# A nanobody against an NTP transferase domain-containing protein

An arginine projects from a helix at the centre of this site, offering a positive charge, hydrogen-bond donors and a long stem to lie against. Nearby are a loop with more arginines and an exposed strand edge. The target is an NTP transferase domain-containing protein from the Rhizobium/Agrobacterium group, possibly a single domain of it. All structures and changes in binding described here come from computation, and none from experiment.

Target sequence: GLQHFRDHPSGASHMLTAPSDSPFFPDDLASKLLDHLPDENTIVIAASKGQVHPVFALWPLALVEDLENWLAEDDNRRIRSFLARHPTIGVSFPPVESATSSIDPFFNINTPEELSQAQTFLKSLTP

Starting nanobody: QVQLQESGGGLVQPGGSLRLSCAASGDTSFIDAVGWYRQAPGHQRELVAVKEIGGSPEYTESVKGRFTISRDNARKMVYLQMNSLKPEDTAVYYCNAETQPVRGEIIILSAYWGQGTQVTVSS

In silico complex, binder last:
Amino acid sequence: GLQHFRDHPSGASHMLTAPSDSPFFPDDLASKLLDHLPDENTIVIAASKGQVHPVFALWPLALVEDLENWLAEDDNRRIRSFLARHPTIGVSFPPVESATSSIDPFFNINTPEELSQAQTFLKSLTP
Amino acid sequence: QVQLQESGGGLVQPGGSLRLSCAASGDTSFIDAVGWYRQAPGHQRELVAVKEIGGSPEYTESVKGRFTISRDNARKMVYLQMNSLKPEDTAVYYCNAETQPVRGEIIILSAYWGQGTQVTVSS
Repeated sequence: GLQHFRDHPSGASHMLTAPSDSPFFPDDLASKLLDHLPDENTIVIAASKGQVHPVFALWPLALVEDLENWLAEDDNRRIRSFLARHPTIGVSFPPVESATSSIDPFFNINTPEELSQAQTFLKSLTP
Repeated sequence: QVQLQESGGGLVQPGGSLRLSCAASGDTSFIDAVGWYRQAPGHQRELVAVKEIGGSPEYTESVKGRFTISRDNARKMVYLQMNSLKPEDTAVYYCNAETQPVRGEIIILSAYWGQGTQVTVSS
């Protein structure tokens, strides 16, 4: 599930969020989102395959208190309403590649089958 | 730009029905999702129903089984059928459309809103 992170450096205007159940999220998540940051008031969300992933995002510090309230309710429909009220962009990330396969960088593990899939991909990275 | 215009609101008794309509115009080719929100006095605007292109409708819990969102792509219309209305459904209802055009690595998320239509369920 979603976990709260302690604050990370974001240039003093934003907080980065990312859940702990996505083992392949990009090493350059923070830097790439920051590179595309247009101003201090815009939410910047990671995306892959044309889909945004709001749990991987830079949030304006001015919104953090309201965001914490929305996240505590654990209601994905409410996060859509939150995003619709604020300037928001998505930043696309490529798949994670090995010589033989690829996986979505925002793949998360919720089932034994997904854990097995992740372990199989990890083995393909260490031939 | 997308323009949205709601109609069909009004006064209805508890247990009654209303059908809200939303006409979309402008550059509708980039619409990725349509929805209905509502705002009661003293509350923030809340999601009621949403339908992504190619997806199943989703509803807030308090309206499940009573409200149905539908879309007529040929006519550029979005509908909300509201059955078994209750006094707590009283609100201004807003049609919403979301677009996600892509420019390189950037997805621009834009939301468009109608002016709202009042629904009043008298007790």

Numbering runs sequentially along each chain, without an antibody scheme. At the start, the central arginine, target Arg80, forms salt bridges with binder Glu52 in CDR2 and Glu98 in CDR3. Further along CDR3, Glu105, Ile107 and Leu109 pair their backbones with the target strand running from Thr88 to Ser92. Each step changes the baseline, the best design so far, and the residues changed are always the binder's.

## 1. Gly54 to Asp, Ser110 to Gly

The modelled interaction gets stronger, and this design becomes the baseline. Position 54 in CDR2 has no steady target contact before or after, while Gly110 in CDR3 just grazes target Arg80. Elsewhere, binder Asp32 gains a salt bridge to Arg80 and binder Ile107 reaches target Val52, though binder Leu109 leaves target Ile89. Glycine may let the loop settle closer, but neither change is tested alone.

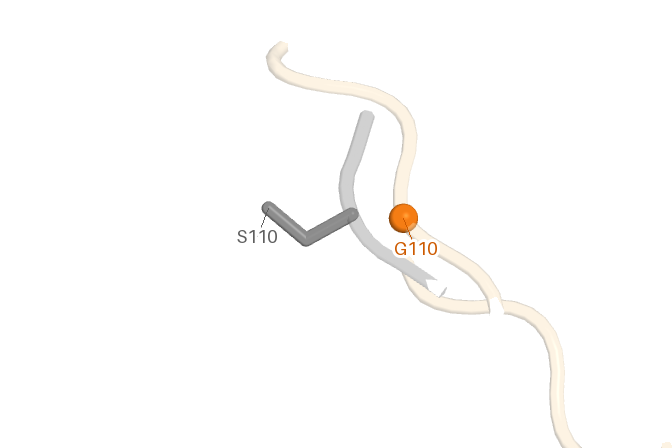
Ser110 to Gly, with the old side chain gray and the new one orange; target residues, blue in these close-ups, are too distant to appear here. In every panel, a dashed line is a polar contact in that particular model; the text counts only contacts that most of the models share.

## 2. Glu105 to Asp, Ala111 to Asp

This pair ranks lower and is dropped. Glu105 makes a salt bridge to target Lys32 and a hydrogen bond to target His36. Aspartate, one carbon shorter, loses these and keeps only the bonds to target Ser92. Asp111 rests against target Ala84 as alanine did, while binder Leu109 comes away from target Arg80. The shorter reach at 105 may contribute.

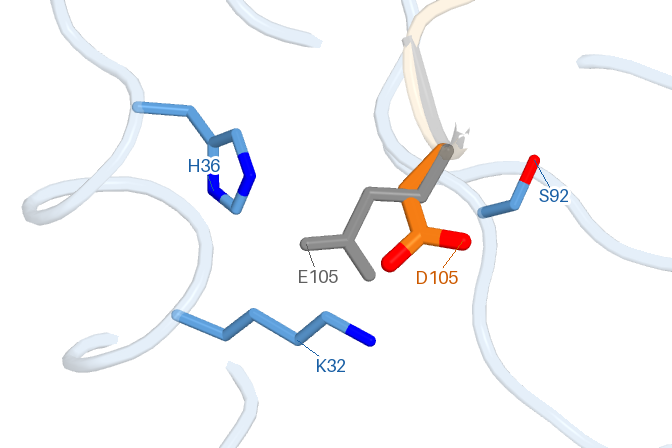
Glu105 to Asp, with target Lys32, His36 and Ser92.

## 3. Glu52 to Asn, Glu105 to Ala, Ile106 to Leu

Binding is predicted to be badly impaired, so the baseline stands. In that baseline, Glu52 forms a salt bridge with target Arg78, whereas neutral Asn52 finds no steady partner. Ala105 retains only its backbone pairing with target Ser92. Leu106 stays against target His36 but trades Ile89 for Val91. Removing acids that face basic residues is a plausible cost, though the leucine may share the blame.

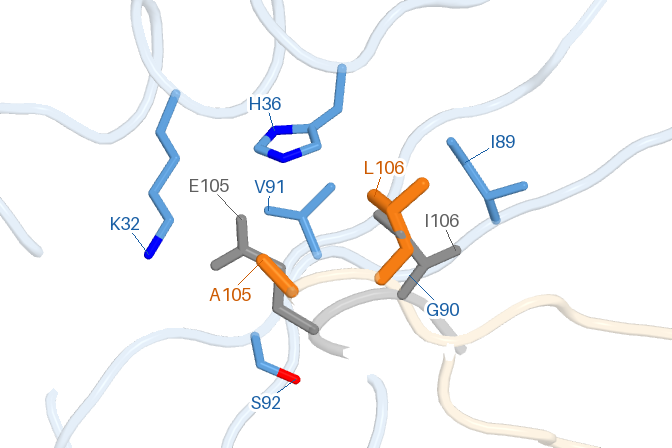
Glu105 to Ala and Ile106 to Leu, with target Lys32, His36 and Ile89 to Ser92.

## 4. Glu52 to Tyr, Glu105 to Tyr

The design comes out far behind in the prediction and is discarded. No reliable binding arrangement emerges, so the tyrosines' contacts cannot be read. Bulky neutral rings replace the acids that paired with target Arg78 and Lys32, and either lost charge or added size could be responsible.

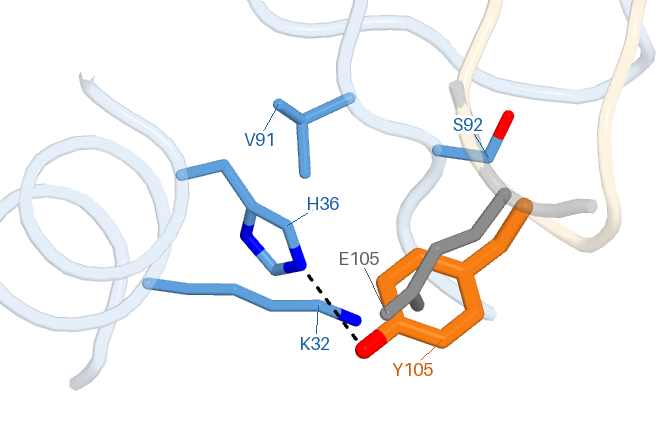
Glu105 to Tyr, with target Lys32, His36, Val91 and Ser92.

## 5. Asp32 to Ile, Ile107 to Phe

These changes are expected to hurt considerably and are not kept. Ile32 in CDR1 cannot replace the salt bridge to target Arg80. Phe107 keeps the backbone pairing with target Gly90, but its ring meets target Ala47 instead of Val52. The nanobody shifts, and binder Val50, Glu52 and Glu98 all lose target Arg78, with the first two turning to Arg80.

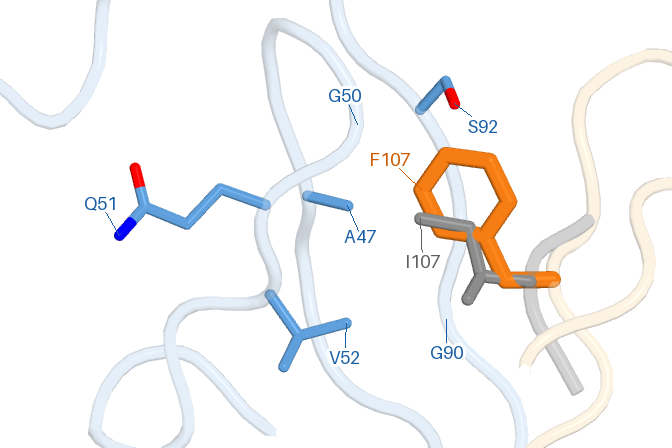
Ile107 to Phe, with target Ala47, Gly50, Val52 and Gly90 among the residues drawn.

## 6. Asp32 to Glu, Gln100 to Lys, Glu105 to Asp

The modelled interaction weakens, leaving the baseline in place. Glu32 loses aspartate's bridge to target Arg80. Lys100, like the glutamine before it, only brushes the target around Gly50, and Asp105 keeps the bridge to target Lys32 but not the bond to His36. The nanobody shifts, with binder Val50 and Glu52 again moving from target Arg78 to Arg80. A lysine close to Arg80 may be electrostatically unwelcome.

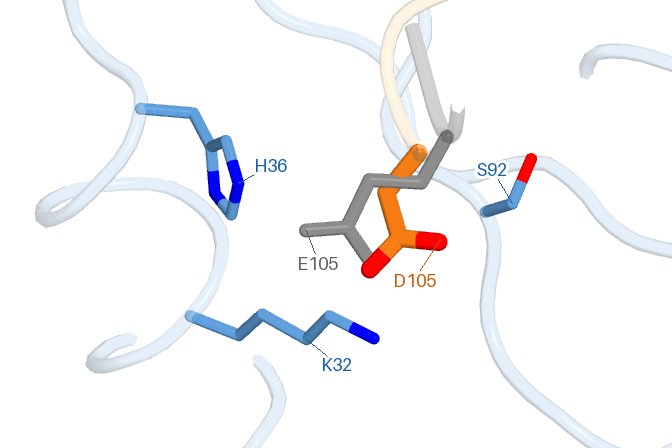
Glu105 to Asp, shown beside target Lys32, His36 and Ser92.

## 7. Tyr59 to Ser, Glu105 to Gln

This variant ranks much lower and is set aside. Neither tyrosine nor serine at CDR2 position 59 has a steady target contact. Gln105 reduces the salt bridge with target Lys32 to a neutral hydrogen bond and loses target His36, while binder Ile107 slips off target Val52. Lost charge may matter, but these modest differences do not fully explain so large a fall.

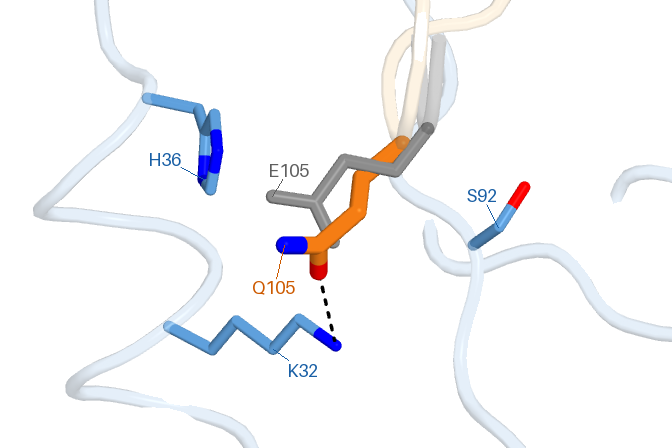
Glu105 to Gln, with target Lys32, His36 and Ser92.

## 8. Thr99 to Val, Glu105 to Asp

Predicted binding is greatly impaired, and the baseline is retained. The complex has no dependable placement from which to read contacts. Thr99 lies lightly against target Arg80, and valine has a similar shape without the hydroxyl. Since Asp105 accompanies milder losses in steps 2 and 6, suspicion falls on valine, perhaps because the hydroxyl supports the CDR3 conformation.

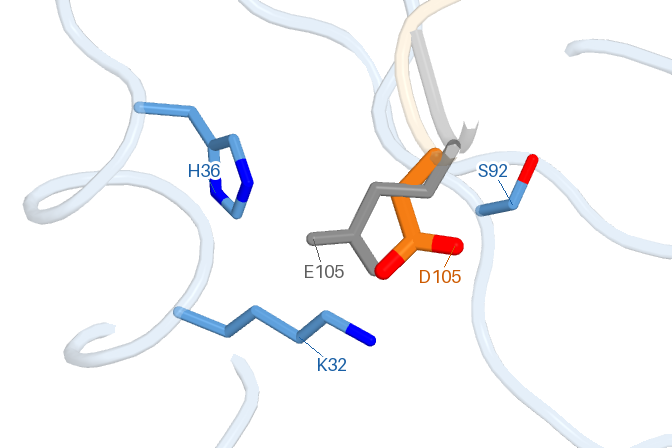
Glu105 to Asp, near target Lys32, His36 and Ser92.

## 9. Gln100 to Asn, Glu105 to Asp, Ala111 to Asp

The combination comes out ahead in the prediction, and all three changes enter the baseline. Where Gln100 made only glancing contact, Asn100 hydrogen-bonds to target Arg80 and the backbone of target Gly50. Asp105 keeps just its backbone pairing with target Ser92, and Asp111 stays against target Ala84. Binder Ile107 gains target Ala47, binder Leu109 trades target Val52 for Ile45, and binder Asp32 loses its bridge to Arg80.

Step 2 has the same two aspartates and ranks lower, so Asn100 makes the difference in this background. Its shorter side chain appears to place the amide where it can link the target's loop and helix.

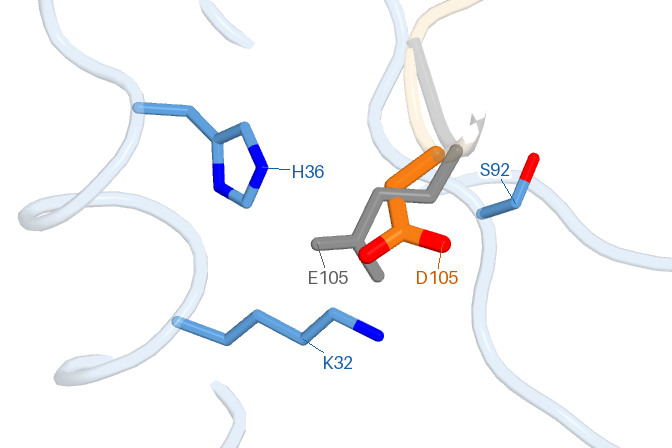
Glu105 to Asp, alongside target Lys32, His36 and Ser92.

## 10. Thr99 to Arg, Gly110 to Ser, Asp111 to Gly

The modelled interaction becomes much weaker, so none of these is kept. In the baseline, the backbones of Thr99 and Gly110 hydrogen-bond to target Arg80, and Asp111 lies against target Ala84. None of the replacements holds a steady contact. The nanobody shifts, and binder Leu47, Val50 and Glu52 let go of target Arg78. Added positive charge and bulk may disturb the backbone arrangement around Arg80.

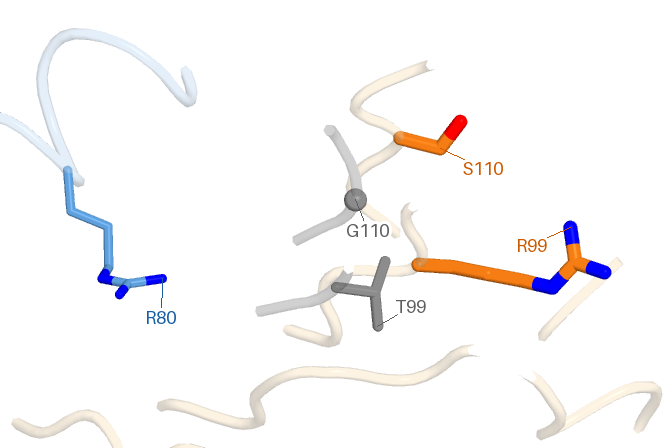
Thr99 to Arg and Gly110 to Ser, with target Arg80.

## 11. Glu98 to Leu, Ile106 to Val

This design falls far behind in the prediction and is dropped. It yields no trustworthy model of the complex. Glu98 forms a salt bridge with target Arg78 while lying along Arg80, and leucine cannot supply that charge. Valine shortens the side chain that covers target His36 and Ile89. Losing the acid is the more drastic chemistry, but the effects are not separated.

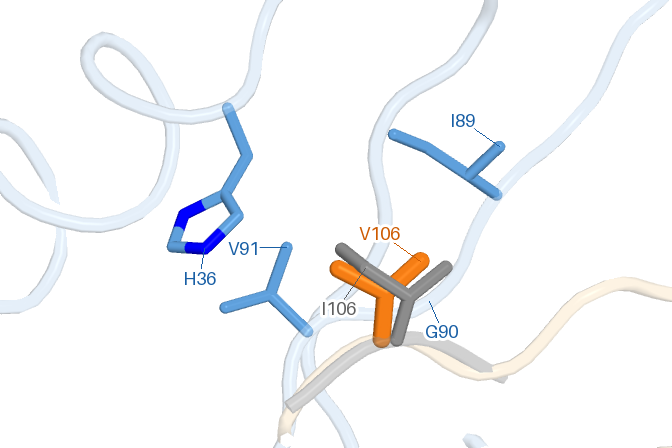
Ile106 to Val, with target His36, Ile89, Gly90 and Val91.

## 12. Asp54 to Lys, Tyr59 to Gly, Leu109 to Arg

The trio is expected to hurt binding severely, and the baseline stays. Asp54 by now hydrogen-bonds to target Gln51, which Lys54 does not. Gly59 gains a backbone bond to target Arg77. Arg109 keeps target Leu83 and pairs with Thr88, but gives up leucine's contacts with Ile45 and Arg80. The nanobody shifts, loosening its hold on target Arg78. Extra positive charge probably suits this arginine-rich surface poorly.

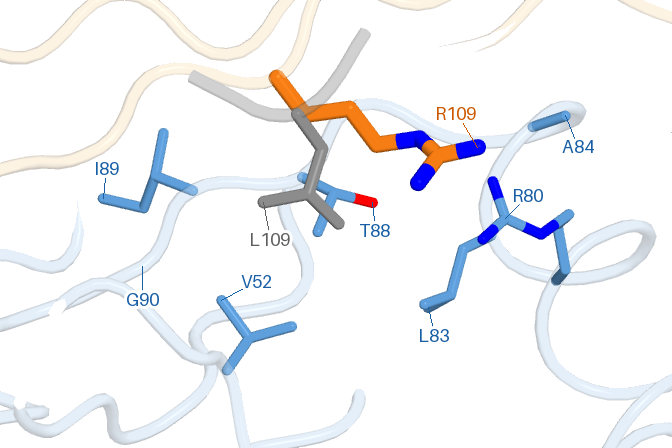
Leu109 to Arg, with target Val52, Arg80, Leu83 and Thr88 among the residues drawn.

## 13. Asp32 to Glu, Pro101 to Thr

Binding is predicted to improve, and both changes are carried forward. Asp32 only skims target Gly50, whereas the longer Glu32 hydrogen-bonds to target Gln51. Position 101 has no steady contact either way, and binder Leu109 loses target Ile45. The new bond may help, as may freeing CDR3 from proline. Glu32 finds no partner in step 6, so its value probably depends on its surroundings.

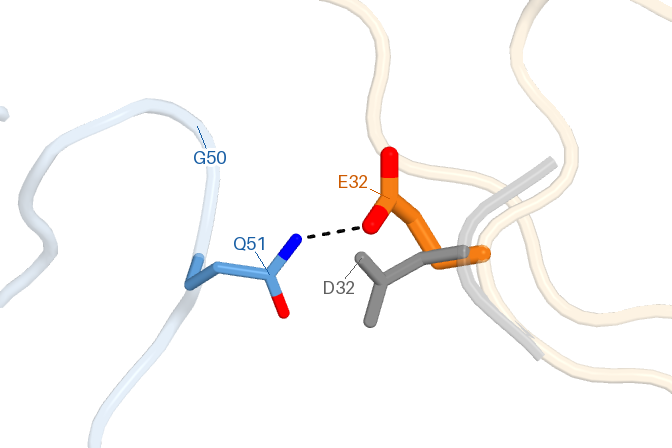
Asp32 to Glu, with target Gly50 and Gln51.

## 14. Asn100 to Leu, Gly110 to Pro

The result ranks far lower and is not adopted. Leu100 nestles against target Val52 and Leu83 but cannot make asparagine's hydrogen bonds to Gly50 and Arg80. Pro110 retains the backbone bond to Arg80. The nanobody shifts, breaking the links from binder Tyr37 to target Ser81 and from binder Asp105 to target Ser92. Hydrophobic contact seems a poor substitute at 100, although proline may also strain the loop.

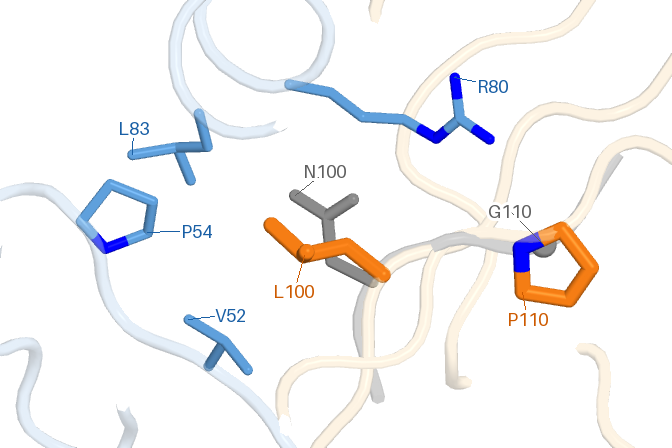
Asn100 to Leu and Gly110 to Pro, with the old binder laid onto the new pose beside target Val52, Pro54, Arg80 and Leu83.

## 15. Glu32 to Thr, Glu98 to Trp

A large weakening of the modelled interaction leaves the baseline unchanged. Thr32 comes near target Gln51 without bonding to it. Trp98 spreads over target Arg80, Leu83 and Ala84 but forfeits the salt bridge to Arg78. Binder Glu52 gains a bridge to Arg80, yet binder Thr99, Asn100 and Leu109 all lose their contacts with it, suggesting that the ring crowds its neighbours.

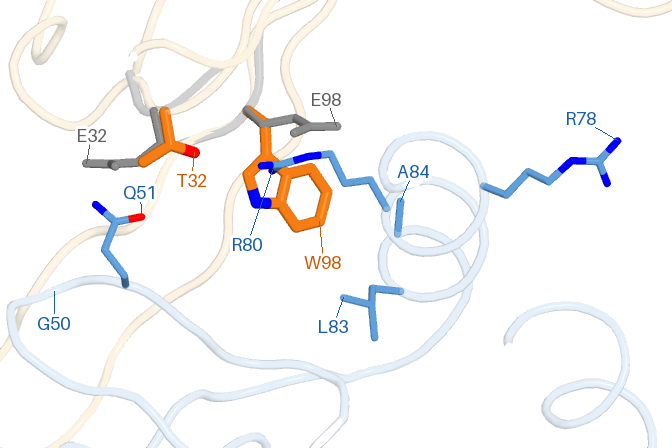
Glu98 to Trp and Glu32 to Thr, with target Gly50, Gln51, Arg78, Arg80, Leu83 and Ala84.

## 16. Val50 to Trp, Asn100 to His, Asp111 to Ala

These changes are predicted to impair binding heavily and are discarded. Trp50 lies against target Arg80, where valine met Arg78. His100 touches target Val52 without asparagine's hydrogen bonds, and Ala111 preserves the contact with target Ala84. The nanobody shifts, binder Glu98 switches its salt bridge from Arg78 to Arg80, and binder Thr99 loses its backbone bond. The larger rings may not fit the baseline arrangement.

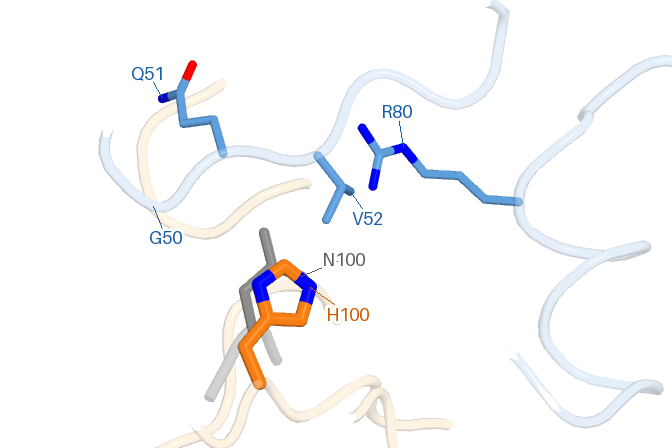
Asn100 to His, with target Gly50, Gln51, Val52 and Arg80.

## 17. Glu32 to Tyr, Leu109 to Ile

The pair comes out far behind in the prediction and is not kept. Tyr32 leans on target Gln51 and Arg80 in place of hydrogen-bonding to Gln51. Ile109 holds target Val52 and Thr88 but loses leucine's contacts with Arg80 and Leu83, perhaps because it branches nearer the backbone. Binder Gly110 also loses its bond to Arg80, and a new bridge from binder Glu98 to that arginine does not make up the difference.

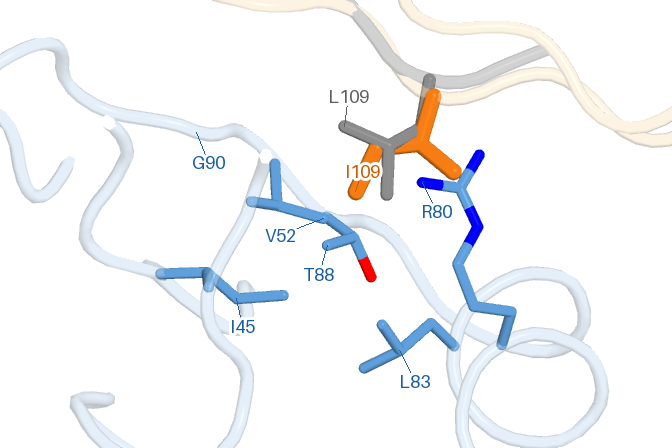
Leu109 to Ile, with target Val52, Arg80, Leu83 and Thr88 among the residues drawn.

## What the predictions favor

The best design comes from step 13 and carries the changes from steps 1, 9 and 13. It ranks far above the start in predicted binding, with a confidently modelled interface.

Final nanobody: QVQLQESGGGLVQPGGSLRLSCAASGDTSFIEAVGWYRQAPGHQRELVAVKEIDGSPEYTESVKGRFTISRDNARKMVYLQMNSLKPEDTAVYYCNAETNTVRGDIIILGDYWGQGTQVTVSS

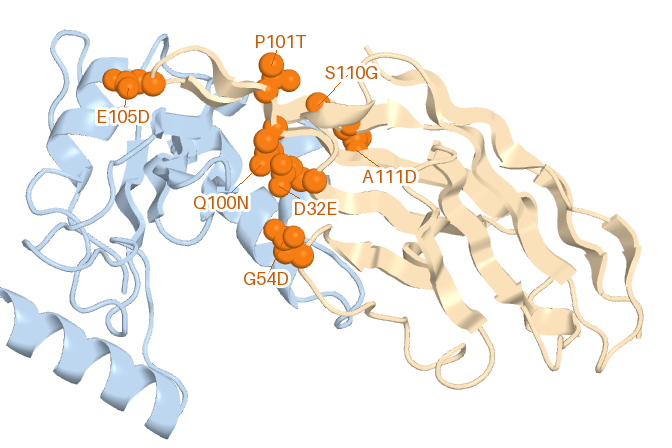
The final complex, with the target pale blue, the binder pale orange and the side chains that differ from the start as orange spheres.

The predictions favor a close polar fit around target Arg80. Binder Asn100 has the clearest support, linking that arginine to target Gly50, while Thr99 and Gly110 add backbone bonds. Target Arg78 is best served by an acid at binder 98 and compact hydrophobic residues, Leu47 and Val50. At the margins, binder Glu32 bonds to target Gln51 and framework Tyr37 to target Ser81.

Along the target's strand, the models favor backbone pairing from binder Asp105 to Ser92 and from Ile107 to Gly90. Binder Ile106 covers target His36 and Ile89, and Leu109 spans target Val52, Arg80, Leu83 and Thr88. Position 105 is acidic in every baseline, although its salt bridge to target Lys32 proves dispensable.

The predictions disfavor adding positive charge near the arginines, neutralizing the binder's acids, and placing bulky rings in this close-fitting interface. Every step that shifts the nanobody, typically loosening its hold on target Arg78, ranks lower. Because the changes come in groups, most of these preferences remain inferences about individual positions.